# Reading a minibinder's interface with TnpV, residue by residue

The target is the TnpV protein from Actinomycetes, or possibly one domain of it.

Target sequence: MNPYGTRMREHYAKHRATELAAIADPESFFEELGLQIEAEIDTLADQIAGPSDPSEGYLERVGRLTEARTTAESEVLRQHMRPGLTTPPNT

The starting minibinder has 92 residues: MSKKDYEEIYKRIKEQFEKFLRRNPELDGGSDYQHFLNFGLNLKNRVVKEFIKHKKKQGEKVDEKESEKEILDIALIFFGPYAKRYLEKINQ

This is the structural model for those sequences.
Amino acid sequence: MNPYGTRMREHYAKHRATELAAIADPESFFEELGLQIEAEIDTLADQIAGPSDPSEGYLERVGRLTEARTTAESEVLRQHMRPGLTTPPNT
Amino acid sequence: MSKKDYEEIYKRIKEQFEKFLRRNPELDGGSDYQHFLNFGLNLKNRVVKEFIKHKKKQGEKVDEKESEKEILDIALIFFGPYAKRYLEKINQ
Repeated sequence: MNPYGTRMREHYAKHRATELAAIADPESFFEELGLQIEAEIDTLADQIAGPSDPSEGYLERVGRLTEARTTAESEVLRQHMRPGLTTPPNT
Repeated sequence: MSKKDYEEIYKRIKEQFEKFLRRNPELDGGSDYQHFLNFGLNLKNRVVKEFIKHKKKQGEKVDEKESEKEILDIALIFFGPYAKRYLEKINQ
């Protein structure tokens, strides 16, 4: 399981325990969710970074790519950790 | 690697480390340890990849294993003491 799957399982256990209890195969569910999140991060980081800049040095490129991935990770995880509207309210 | 390359890489890693600390001003054990380690490792690997690519583009010979070792040593200057401090804090 990748780090994003692990992090989401911890999030469910802490904040969405009822939804976690309803998952028939949690290991498979979070493995798949982790892969989905990783792909979303890769895509968003590429979008944030934009096209190659031939005028930038290689260390400027390191900085830009590092910033892009950090921003993408924060945004994607935030979206997945929002309270959902998929469960009815508790009575 | 050359002294100039070393100094430029040192400055970049230091800058990114300082930015990480500003984004994470309250590094408290547990889950923040994993975030810190993942950031440091990913930064080191990215510097290695881009340095090797840069040197090959210039037609220079590069010892990839030695370069990775040198860049890891630079990363550990900044990340090593904080990772150690983290481990000590969470083991209280």

The site spans the target's helical stretch from Tyr58 to Glu73 and nearby N-terminal residues. At the start, the binder's first helix meets target Leu59, Thr66, Glu67 and Thr70, while its second covers target Tyr58, Arg61, Val62, Leu65 and Thr66.

All structures and outcomes here are computed, not measured. Each mutant is made from the best design so far, called the reference, and compared with it.

## Phe51→Met

Does Phe51→Met damage the interface?

Prediction: Yes, binding likely suffers badly. In the reference, this second-helix phenylalanine rests against target Tyr58. With methionine, the binder cannot be placed reliably, suggesting that a flexible chain is a poor substitute for the ring.

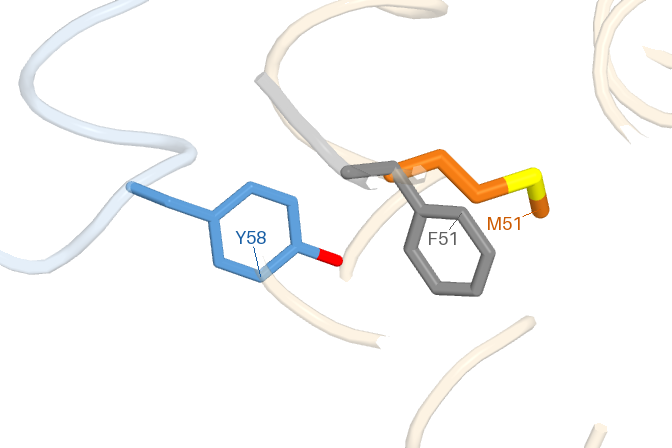
Phe51→Met beside target Tyr58, with the old side chain gray, the new one orange and target residues blue. The close-ups each come from a single predicted structure, whose polar contacts are dashed; the description keeps to bonds found in a majority of the models.

## Lys53→Asp

Is the binder worse after Lys53→Asp?

Prediction: Yes, it binds far worse. Binder Lys53, on the second helix, lies near the similarly positive target Arg61, so an acid looks attractive. Yet no dependable binding arrangement emerges, which the contacts do not explain.

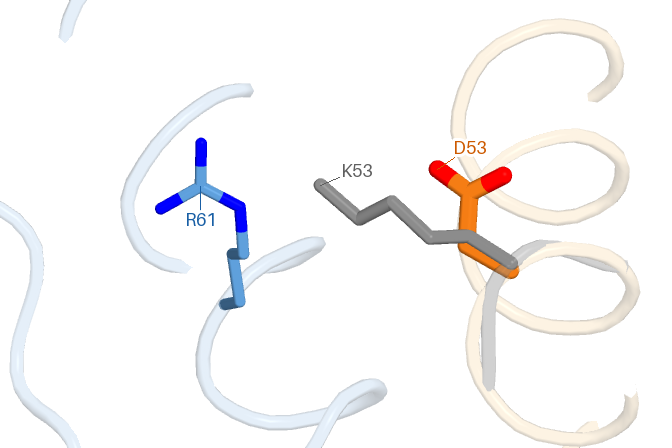
Lys53→Asp beside target Arg61.

## Gly29→Ser

What affinity change is expected for Gly29→Ser?

Prediction: An increase. Neither residue makes lasting contact with the target from this binder loop. Serine may help by restricting a flexible backbone, and the mutant becomes the reference.

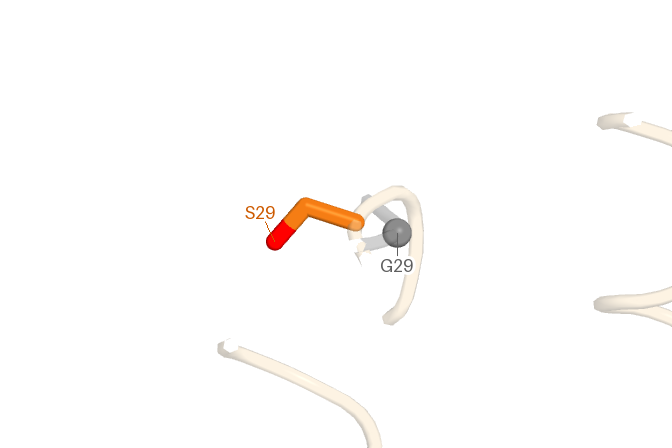
Gly29→Ser, with no target residue close enough to draw.

## Leu43→Ala

Does Leu43→Ala harm the interface?

Prediction: Yes, binding likely suffers. Leucine grazes target Val62 and Thr66 from the second helix, while alanine falls short. Despite new contacts elsewhere, binder Ile9 loses target Leu59 and binder Phe39 loses target Thr66. Leucine's bulk may support the surrounding packing.

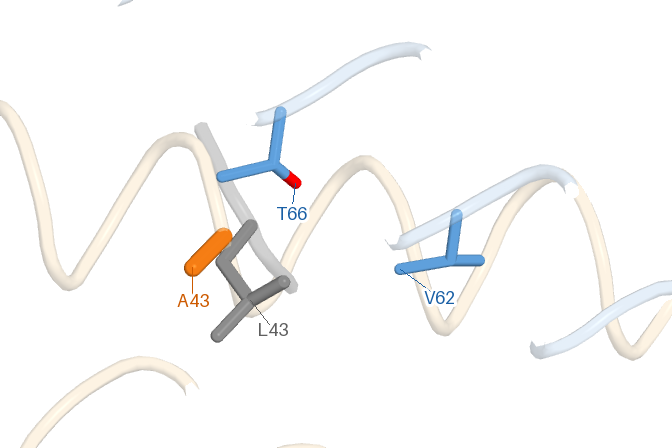
Leu43→Ala with target Val62 and Thr66.

## Lys19→Asn

Is the Lys19→Asn mutant a weaker binder than the reference?

Prediction: No, it binds about the same. This first-helix lysine forms a salt bridge with target Glu67 in the starting design but only brushes it in the reference, as does asparagine. Binder Gln34 gains contact with target Thr6, but the replacement is not kept.

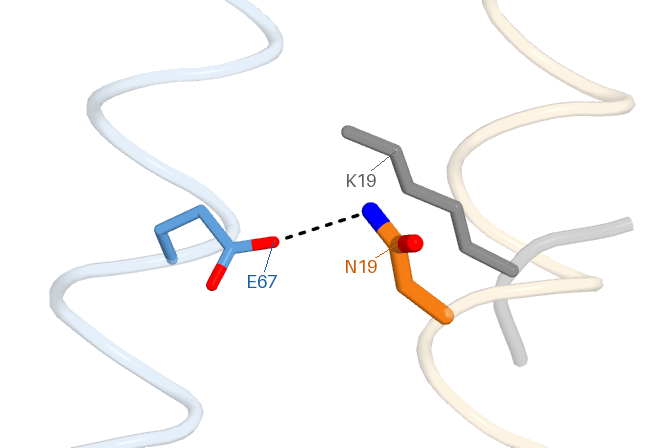
Lys19→Asn beside target Glu67.

## Asp5→Tyr

How is affinity expected to change with Asp5→Tyr?

Prediction: A large decrease. The first-helix aspartate only skims target Tyr58, yet the mutant has no convincing fit to the target. Such a faint contact explains little, though the bulky ring might crowd this edge.

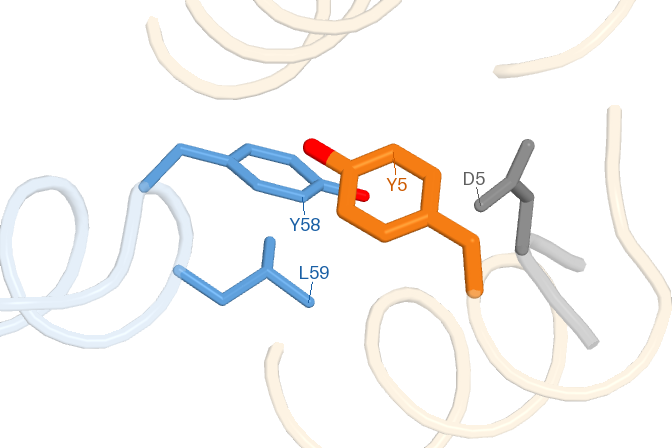
Asp5→Tyr with target Tyr58 and Leu59.

## Glu50→Asn

Does Glu50→Asn damage the interface?

Prediction: Yes, binding likely suffers severely. From the second helix, glutamate lies against target Tyr58, Arg61 and Val62 and forms a salt bridge with that arginine. Asparagine is shorter and neutral, which may be why the binder's placement becomes uncertain.

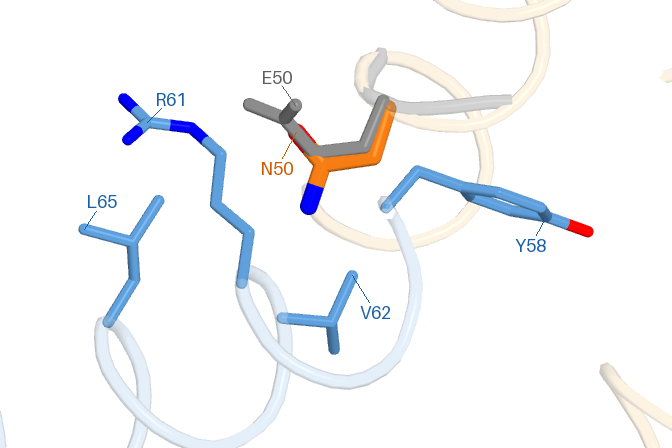
Glu50→Asn with target Tyr58, Arg61, Val62 and Leu65.

## Gln34→Ser

Is the binder worse after Gln34→Ser?

Prediction: No, it binds about as well. The second-helix glutamine hydrogen-bonds to the backbone of target Met1 and leans on target Pro3, which serine hardly reaches. New hydrogen bonds, from binder His35 to target Glu73 and binder Asn38 to target Tyr4, may compensate. The reference keeps glutamine.

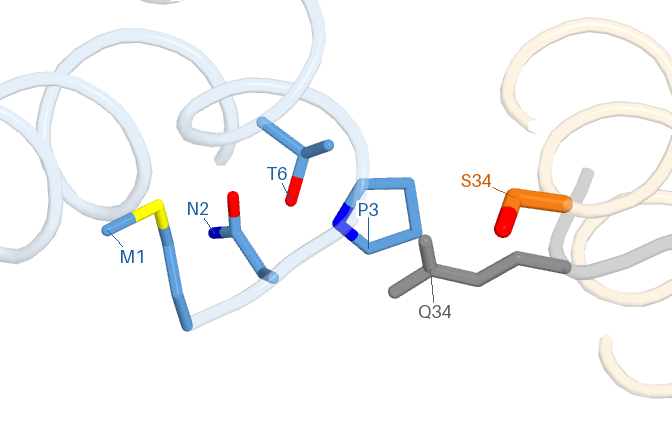
Gln34→Ser with target Met1, Asn2, Pro3 and Thr6.

## Glu50→Asp

What affinity change is expected for Glu50→Asp?

Prediction: A large decrease. Aspartate keeps the charge but is one carbon shorter, and no reliable complex results. Glutamate's reach probably matters for pairing with target Arg61 while lying against target Tyr58 and Val62.

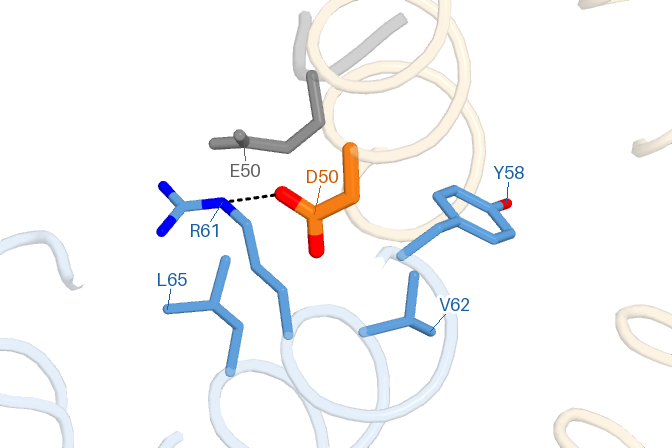
Glu50→Asp with target Tyr58, Arg61, Val62 and Leu65.

## His35→Leu

Does His35→Leu harm the interface?

Prediction: No, it likely benefits binding. The second-helix histidine only grazes target Glu73, whereas leucine settles against target Pro3 and Tyr4, whose rings plausibly suit a nonpolar partner. Binder Ser31 gains packing and a hydrogen bond with target Arg7, and binder Gln34 meets target Thr6. This mutant becomes the reference.

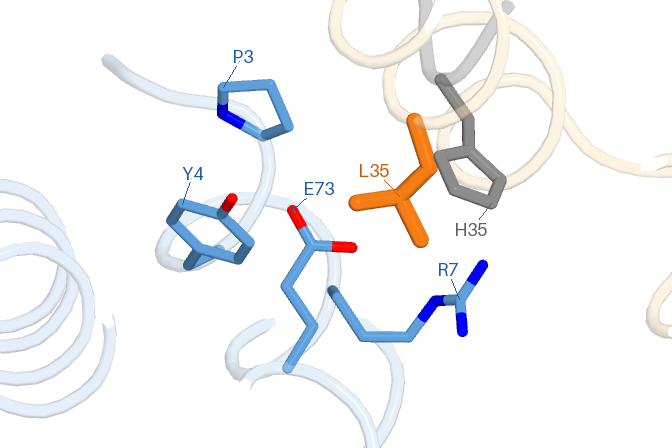
His35→Leu with target Pro3, Tyr4, Arg7 and Glu73.

## Glu50→Gln

Is the Glu50→Gln mutant a weaker binder than the reference?

Prediction: Yes, it binds far worse. Glutamine matches glutamate's length but cannot form the salt bridge with target Arg61, and the binder finds no convincing position. Reach without charge appears insufficient.

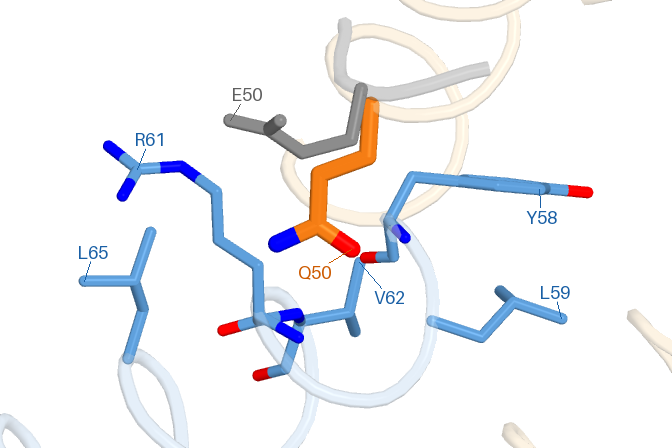
Glu50→Gln with target Tyr58, Leu59, Arg61, Val62 and Leu65.

## Ser29→Phe

How is affinity expected to change with Ser29→Phe?

Prediction: A decrease. In the current reference, the loop serine lightly contacts target Glu10, while phenylalanine finds no steady partner. A small polar residue probably suits this spot beside an acid better than a large oily ring.

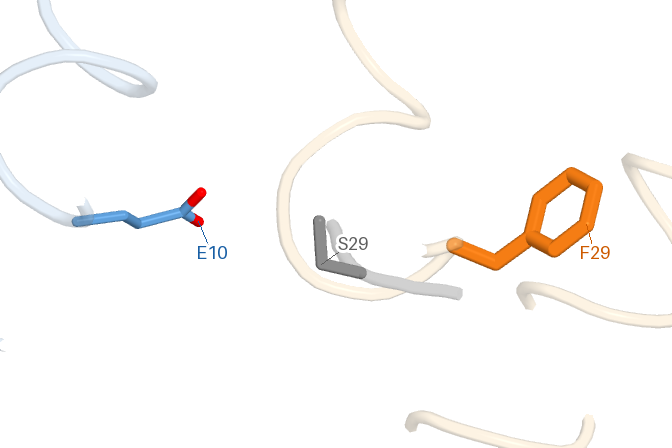
Ser29→Phe beside target Glu10.

## His54→Met

Does His54→Met damage the interface?

Prediction: Yes, binding likely suffers greatly. The second-helix histidine rests on target Tyr58; methionine loses that contact, and the binder shifts. Binder Ile9 leaves target Leu59, binder Arg23 loses its salt bridge to target Glu67, and binder Arg46 its hydrogen bond to target Thr66. The ring may help align the whole interface.

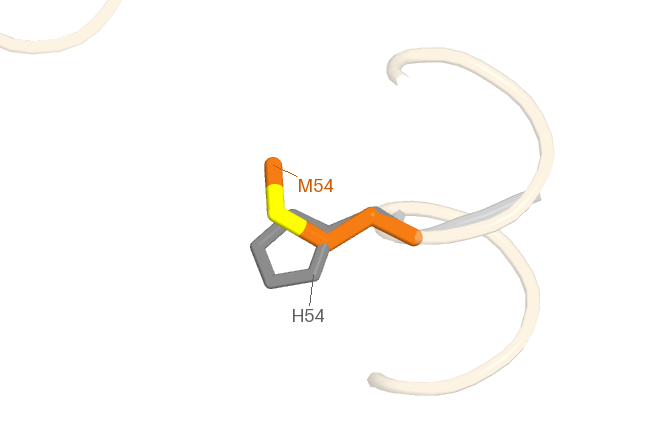
His54→Met, with no target residue close enough to draw.

## Leu35→Thr

Is the binder worse after Leu35→Thr?

Prediction: Yes, it binds worse. Threonine trades leucine's packing against target Pro3 and Tyr4 for a hydrogen bond to target Arg7, and binder Ser31 stops packing against that arginine. The polar bond apparently does not repay the lost nonpolar contact.

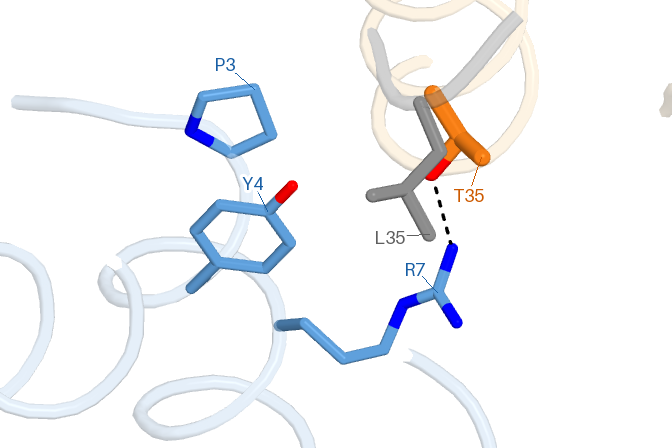
Leu35→Thr with target Pro3, Tyr4 and Arg7.

## Glu50→Lys

What affinity change is expected for Glu50→Lys?

Prediction: A large decrease. Lysine puts a positive charge where glutamate pairs with target Arg61, and the complex becomes uncertain. Repulsion may contribute, although the neutral replacements suggest that losing the salt bridge is damaging enough.

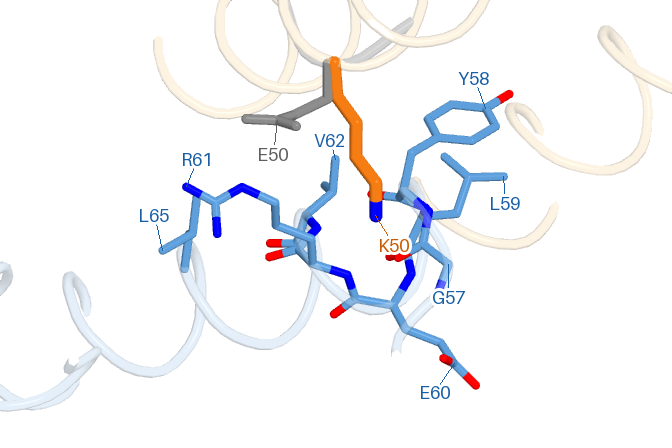
Glu50→Lys with nearby target residues, including Tyr58, Arg61 and Val62.

## Gly30→Leu

Does Gly30→Leu harm the interface?

Prediction: No, it likely improves binding. At the start of the second helix, glycine scarcely meets target Glu10. Leucine hydrogen-bonds to it through the backbone and lays its side chain against target Thr6. Added packing and a steadier helix may both help, and this mutant becomes the reference.

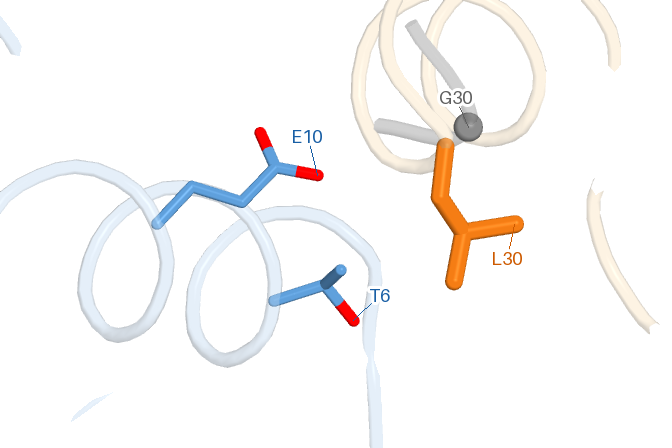
Gly30→Leu with target Thr6 and Glu10.

## Arg23→Tyr

Is the Arg23→Tyr mutant a weaker binder than the reference?

Prediction: No, it binds about the same. Tyrosine gives up the first-helix arginine's salt bridge with target Glu67 and its contact with target Thr70. Other residues may compensate, as binder Gln16 and Lys19 gain contacts with target Glu67, and binder Leu43 with target Thr66. The reference keeps arginine.

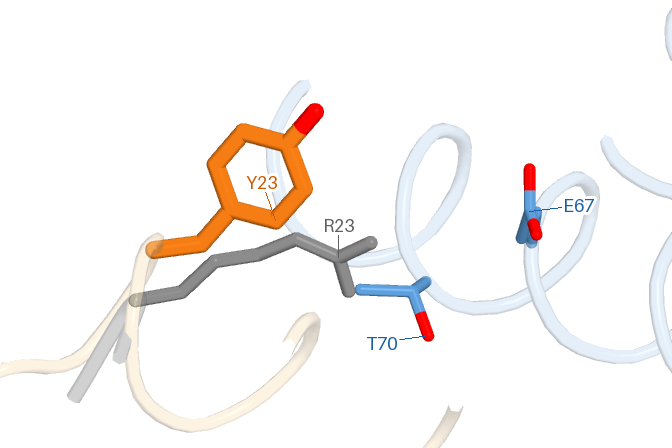
Arg23→Tyr with target Glu67 and Thr70.

## Leu35→Ile

How is affinity expected to change with Leu35→Ile?

Prediction: Hardly at all. Leucine's closer packing against target Pro3 and Tyr4 gives way to light contacts with those residues and target Arg7, Glu73 and Leu77. Nonpolar bulk seems to matter more than exact branching. The reference keeps leucine.

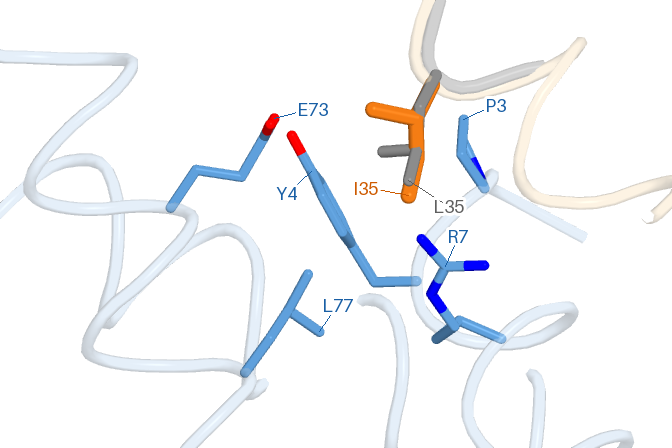
Leu35→Ile with target Pro3, Tyr4, Arg7, Glu73 and Leu77.

## Gly29→Ser, Gly30→Leu and His35→Leu together

The best design carries these three replacements and is predicted to bind far better than the start, with a confidently modelled interface.

Its sequence: MSKKDYEEIYKRIKEQFEKFLRRNPELDSLSDYQLFLNFGLNLKNRVVKEFIKHKKKQGEKVDEKESEKEILDIALIFFGPYAKRYLEKINQ

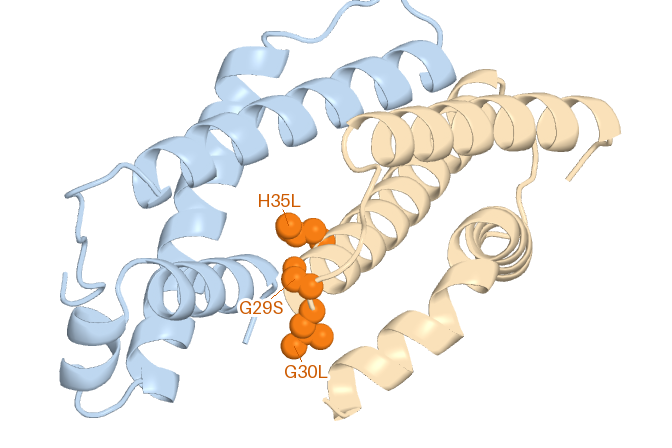
The final complex, with the target pale blue, the binder pale orange and side chains that differ from the start as orange spheres.

## What this target wants from a binder

The predictions favor preserving the grip around target Tyr58 and Arg61. That means glutamate at binder position 50, apparently for both charge and length, and the rings of binder Phe51 and His54. Binder Asp5, Leu43 and Lys53 are also worth keeping, though their contacts say less about why.

Near the target's N-terminus, the predictions favor leucine or isoleucine at binder position 35, facing target Pro3 and Tyr4, and leucine at position 30 against target Thr6. Binder position 29 suits serine, which hydrogen-bonds to target Glu10 in the final model. Binder positions 19, 23 and 34 each tolerate the one replacement tried.

The changes to avoid, on these predictions, are shortening, neutralizing or reversing the acid at binder position 50, swapping either ring beside target Tyr58 for methionine, placing a bulky aromatic at binder position 5 or 29, and making position 35 polar.